The target was the Bacteriophage T5 Orf172 DNA-binding domain-containing protein from Thalassavirus, and the sequence used may be one domain of it. Its site was a largely helical surface of aromatic and aliphatic side chains mixed with polar and charged ones.

Target sequence: MPKLVTNNRKQNLEKIEELFLERLKSEGITEALMGKMVKTFYGTAPWYSARSRKAQKSRRQMFYYMGHSLLLLCKKHSIPTKAGFVYAVTNKTFPNCVKLGHTKDCEDRLMQYQTHSPLKDYEMTWQQFTLDSYAAEQKLLSLFERIRPNGEWVSLQTEDTLKLKQLLNKSFKSLSY

The binder was a 63-residue minibinder with two helices joined by an acidic loop.

Starting sequence: MSEEIREELARARKTLDRFRRRFFDGDGDDDDDDDDDDAQIMKVMKKNVSRIAAIFLEEEEKR

Modelled complex:
């Protein structure tokens, strides 16, 4: 019976999610959890090293996608977390200016910027998952010249703006070390 | 963990392996940002994050 088979799969999916939610509630989103989940994703593949450029890019991608999915799950189930995204927003109308911020949901945050723009011309040009997004934002802000005291808009040289993602990736990596 | 859950996890592993091979394995060229694929990858990852977690939980219980 098709209905019976569908019901069994739904029950199994609910059981799987319940086991994981208990872990999230008790331990939170931690570096150990993220590492285990990334390792599990690769399965029987060799242990992934962070030394090669390809491995580093793959790890950043996996942390981004996994982190985003975990944050959505935490939001759905009202699980508090320090984890989130640090991001950079740009607008071609204001060249050489970048707004650094943090959020649990980059798409929602970008839509908030667009609400105040008739042209819908803001871009989230960079984002990174991190285990403490407020702390990461504060550390990133400390590396750049702010346009206003205590503001989140920073001023960049044109050369840095042309390589913005590279600059921010390097700056973010230095915060990890 | 029940045998029904173990069978579901084995099926999920096969699905994850196909996803990994499609988007994360191989000799992808060193490229600029591939933002056009991000939405598709994110959609698949959202669907699979609980399966990944359940597989690692089951592996921990074997110990």

All structures and effects came from comparing computational predictions, and none was measured. Each variant was built on and compared with the parent sequence, meaning the best design up to that point.

V49N, in the binder's second helix, was computed to be strongly unfavorable. The valine had rested against target S69 and L70, and with asparagine the binder could not be placed reliably. A polar amide probably paid a high price for leaving water to sit beside leucine.

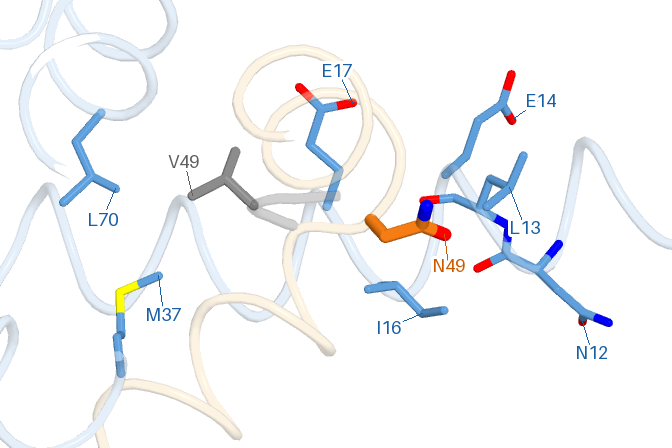
V49N overlaid on the parent pose near target M37 and L70, with the old side chain gray, the new one orange and target residues blue. Throughout, dashed lines are the polar contacts of just the one model drawn; the discussion ignores those that don't recur across predictions.

R13A/F19E/R20D/D27I was expected to reduce affinity sharply. Binder R13 had hydrogen-bonded to the backbone of target T40, F19 and R20 had covered target F41, and D27 had formed a salt bridge with target K54. No dependable complex emerged. Placing acids beside an aromatic patch may have hurt, but the four effects could not be separated.

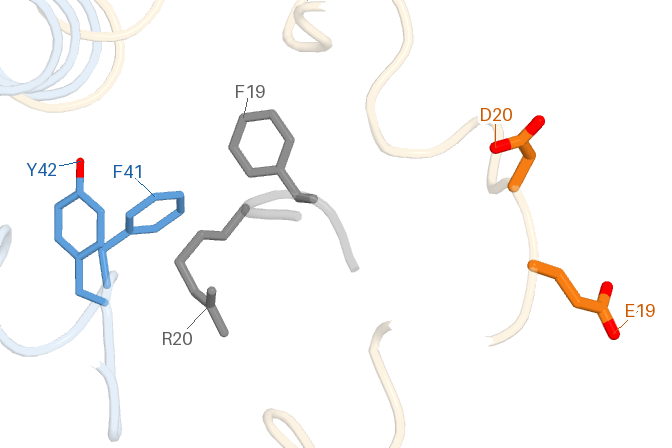
R20D and F19E overlaid on the parent pose beside target F41 and Y42.

M45R/E59P was also computed to be highly unfavorable, and left the binding mode uncertain. Binder M45 had sat among target F41, M62, Y65 and M66, while E59 only grazed target T40. Either a charge in that nonpolar cluster or a helix-breaking proline could have been responsible.

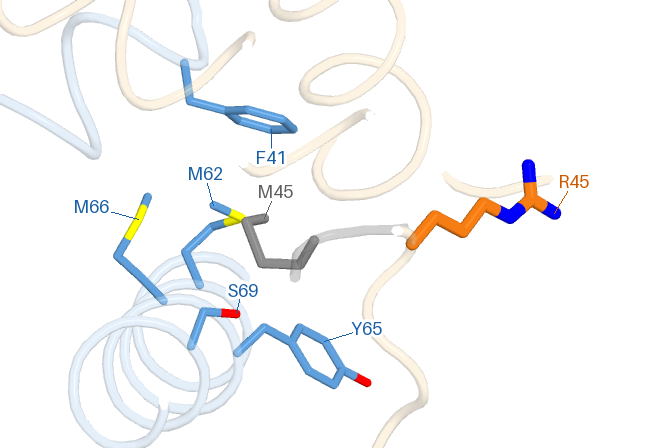
M45R overlaid on the parent pose among target F41, M62, Y65 and M66.

S50V was computed to be favorable and entered the parent sequence. Serine had only brushed target I16, E17 and L73, whereas valine settled against E17, plausibly along the nonpolar part of that side chain. Binder R20 also gained a hydrogen bond to the backbone of target Y42, although binder D38 lost its bond to target Y65.

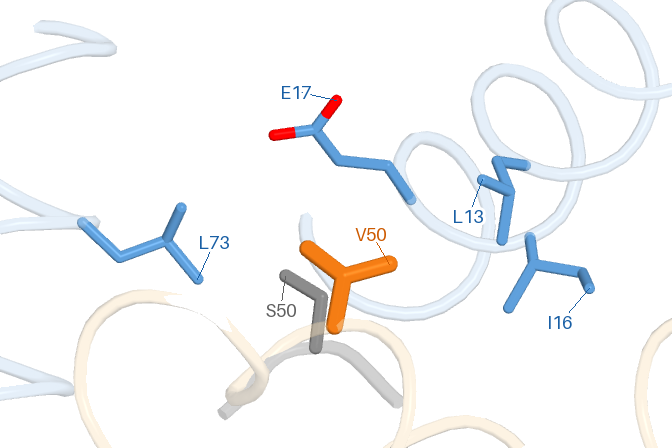
S50V beside target L13, I16, E17 and L73.

M45V was expected to reduce affinity. Valine reached the same target residues as methionine (F41, M62, Y65 and M66), but nearby binder I41 lost touch with target F41 and M62. In this parent sequence, the shorter side chain may have loosened the surrounding packing.

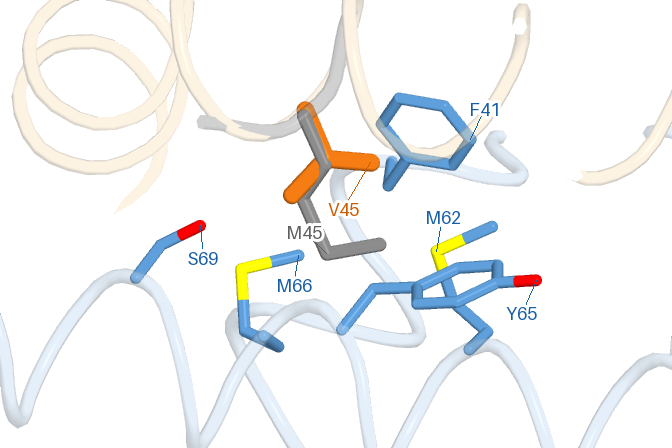
M45V among target F41, M62, Y65 and M66.

M42L was computed to be neutral and was not kept. Leucine lay against target Y65 and H68 just as methionine had, suggesting that either nonpolar side chain could serve there.

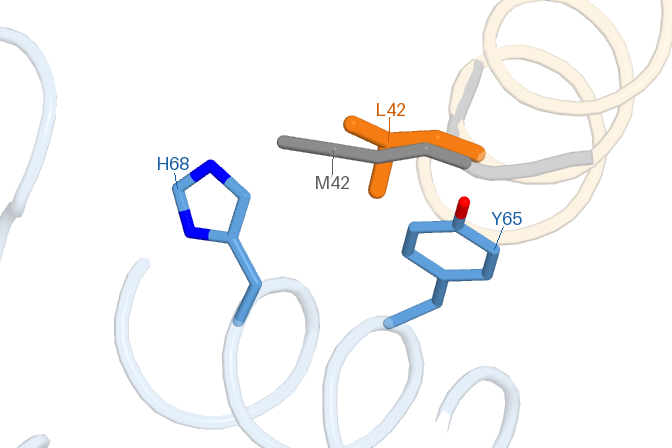
M42L next to target Y65 and H68.

For A53L, a large reduction in affinity was expected. The alanine, in the second helix, had fitted against target F20 and M37, and leucine gave no trustworthy arrangement of the two chains. There was probably too little room for it.

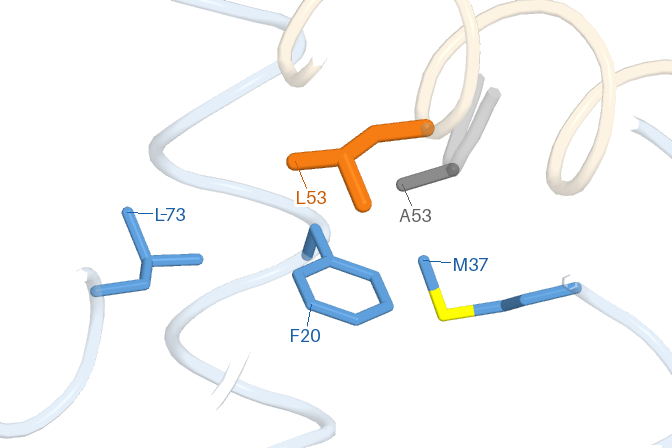
A53L near target F20, M37 and L73.

A53S was computed to be unfavorable, though less severely. Serine stayed against target F20 but lost M37. Together, the two substitutions suggested that position 53 needed to be both small and nonpolar.

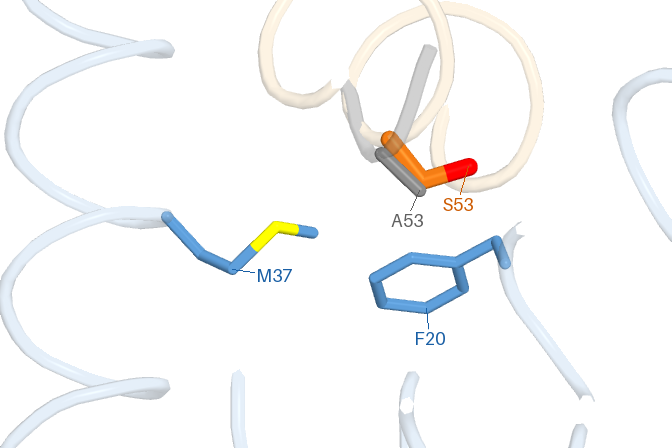
A53S beside target F20 and M37.

F24E/V49I was expected to enhance affinity and became the parent sequence. Binder I49 kept target S69 and reached L70, consistent with a preference for aliphatic side chains where asparagine had failed. In the first helix, E24 gave up phenylalanine's contacts with target F41, Y42 and W47 and only skimmed K54. The binder also shifted, bringing its E4 into a salt bridge with target R9 and its L9 onto target F41. Neither mutation could be credited alone.

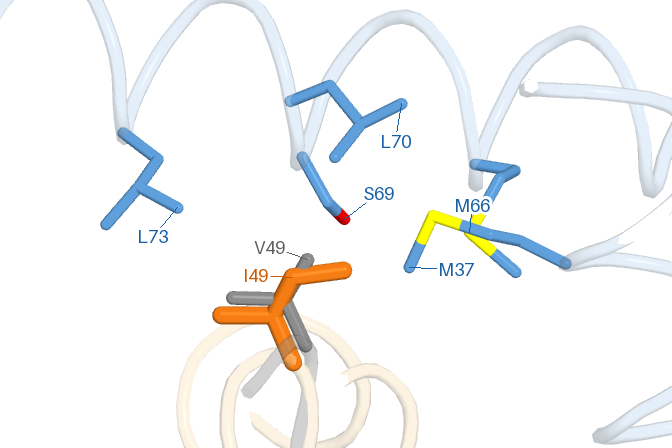
V49I among target M66, S69, L70 and L73.

D17L/I41L was computed to be unfavorable. Binder position 17 remained at the fringe of target W47, while L41 kept target Y65 and added M62. New hydrogen bonds appeared elsewhere too, so the contacts did not explain the decline.

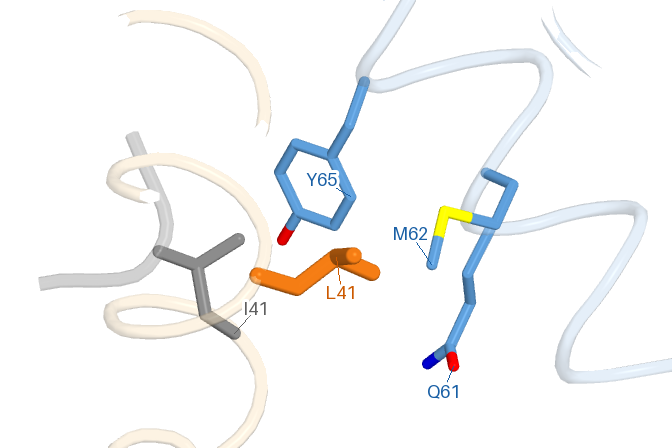
I41L near target Q61, M62 and Y65.

F56L left the expected affinity essentially unchanged, and the parent sequence stood. Late in the second helix, phenylalanine had spanned target F20, R23, L33, K36 and M37, of which leucine retained only K36. A new salt bridge from binder E60 to target K36, and contact between binder I49 and target M37, may have compensated.

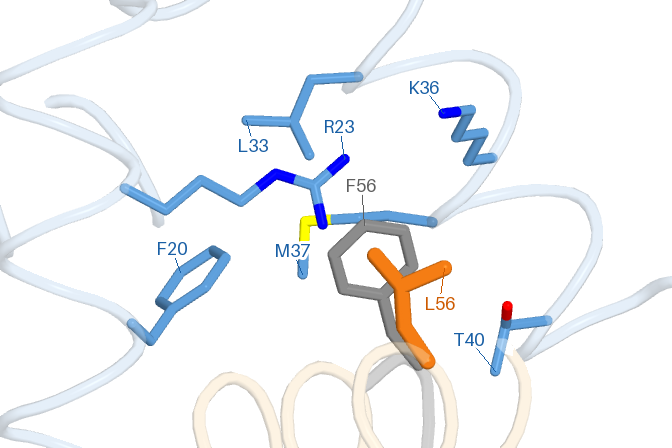
F56L facing target F20, R23, L33, K36 and M37.

L16V/D38G/M42I/F56L was computed to be favorable, and all four mutations were carried forward. Binder V16 held target F41 but released Y42, and G38 lost aspartate's hydrogen bond to target Y65. Binder I42 kept target Y65 and H68 and added a backbone hydrogen bond to S69, while L56 lay against target K36 and M37. Binder I41 and M45 both gained target M62, and I49 gained target L73. Better seating of the second helix may have outweighed the losses, though no single mutation could be identified as the cause.

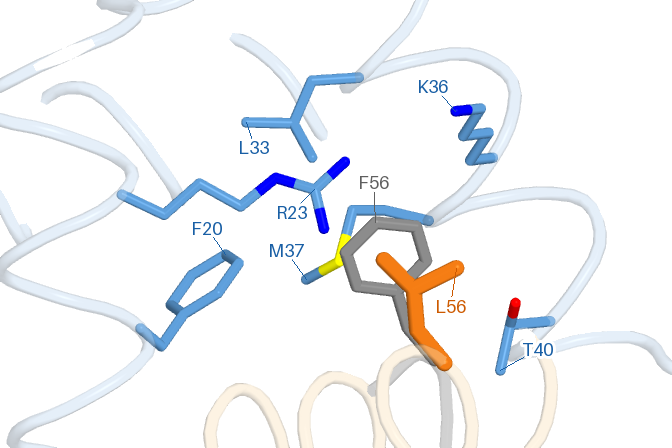
F56L in the combined variant, with target F20, K36 and M37.

A39K was computed to be neutral and was not adopted. Alanine, early in the second helix, had no lasting partner, and lysine formed a salt bridge with target E107. Such a pair may add little when water competes for both charges.

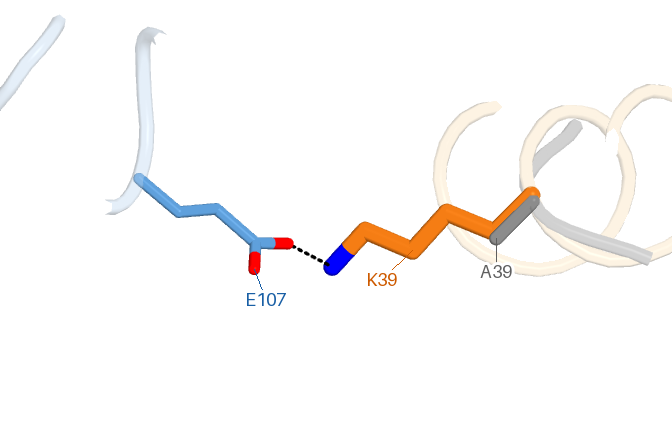
A39K and target E107.

No appreciable change in affinity was expected from D31E. Both acids, in the binder's loop, made only glancing contact with target K165, so the extra length apparently offered nothing.

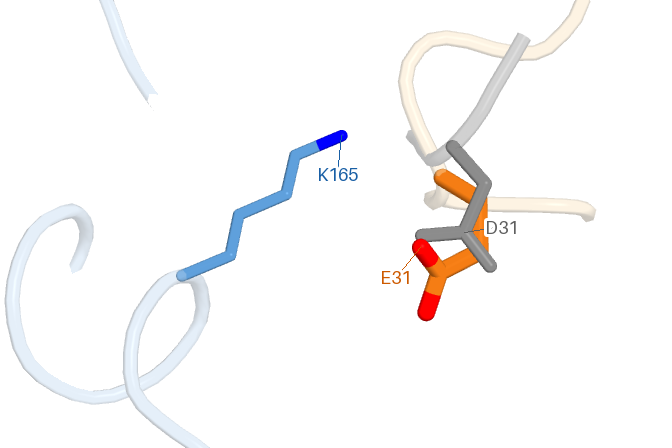
D31E near target K165.

D31Y was likewise computed to be neutral. Tyrosine traded the faint contact with target K165 for an equally faint one with N169, suggesting that this loop position contributed little. The parent sequence kept aspartate.

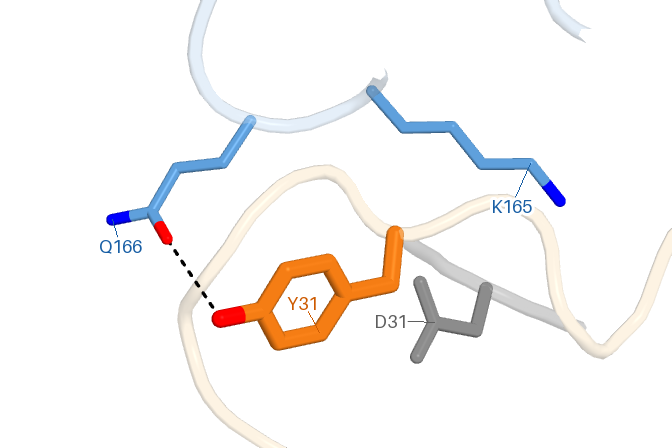
D31Y near target K165 and Q166.

R13K/E60K was expected to reduce affinity. Binder K13 still lay on target F41 and Y42, but exchanged arginine's hydrogen bond to the F41 backbone for one to target T44. Binder K60 lost glutamate's salt bridges to target R23 and K36, and the second helix lost packing on target M62 and L73. Reversing a charge beside basic residues was a plausible cause, but was not tested alone.

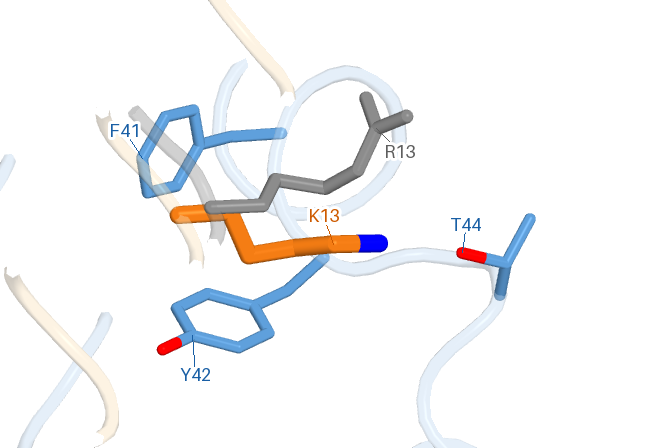
R13K beside target F41, Y42 and T44.

A12Q/R13L/V50I/E60N was computed to be strongly unfavorable, with no reliable placement of the binder. In the parent sequence, A12 and R13 had met target F41, V50 had touched target L13 and E17, and E60 had paired with target R23 and K36. Crowding at positions 12 and 50, or lost polar interactions at 13 and 60, could have contributed.

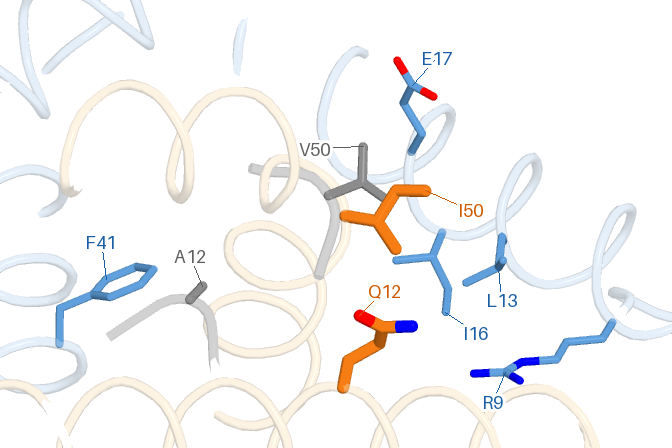
V50I and A12Q with target L13, I16, E17 and F41.

M45V, repeated on the current parent sequence, was computed to be neutral and was not retained. Valine kept target M66 and gained S69 while giving up M62 and Y65, and binder R20 gained a hydrogen bond to target S58. Given its earlier penalty, the cost of this mutation seemed to depend on the surrounding residues and pose.

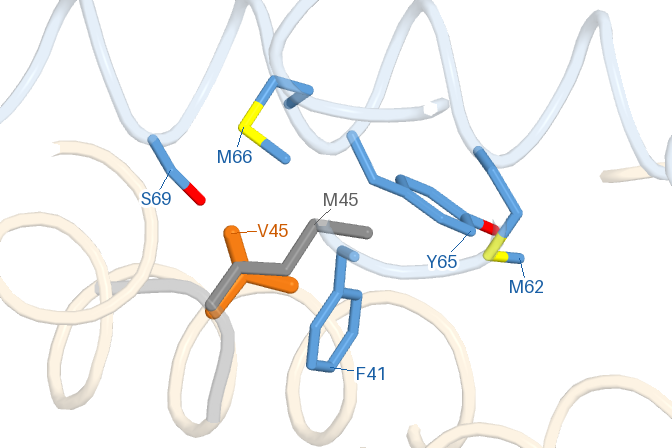
M45V with target M62, Y65, M66 and S69.

The best design overall was the variant produced by L16V/D38G/M42I/F56L, which carried L16V/F24E/D38G/M42I/V49I/S50V/F56L relative to the start. These mutations together were expected to enhance affinity greatly, and the interface was predicted with confidence.

Final sequence: MSEEIREELARARKTVDRFRRRFEDGDGDDDDDDDDDGAQIIKVMKKNIVRIAAILLEEEEKR

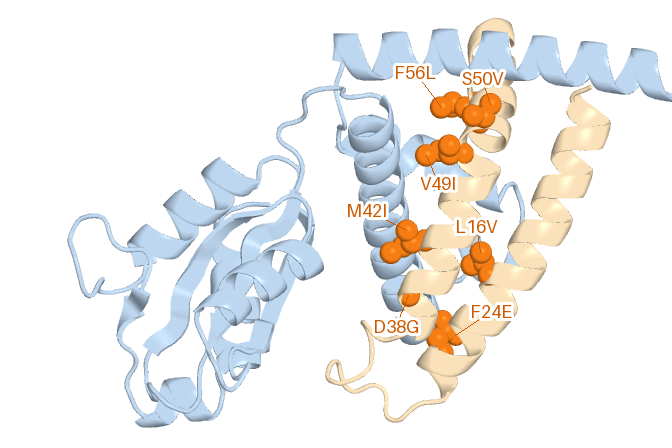
The final complex, with the target pale blue, the binder pale orange and side chains that differ from the start as orange spheres.

For this target, the predictions favored a nonpolar face along the binder's second helix. Binder I41, I42 and M45 covered the patch formed by target M62, Y65, M66 and H68. Branched aliphatic side chains suited position 49, against target L70 and L73, and position 50, against target L13 and E17. Position 53 did best as alanine against target F20, while position 56 accepted leucine or phenylalanine. On the first helix, L9, A12, R13 and V16 surrounded target F41. Acids met the basic parts of the site, with binder E4 and E8 at target R9 and binder E60 at target R23 and K36.

The predictions argued against asparagine at binder position 49 and against bulk or polarity at 53. Less certainly, because these mutations came in groups, they disfavored a charge at 45, acids at 19 and 20, proline in the second helix and loss of the acid at 60. Changes at peripheral positions 31 and 39 offered no computed gain.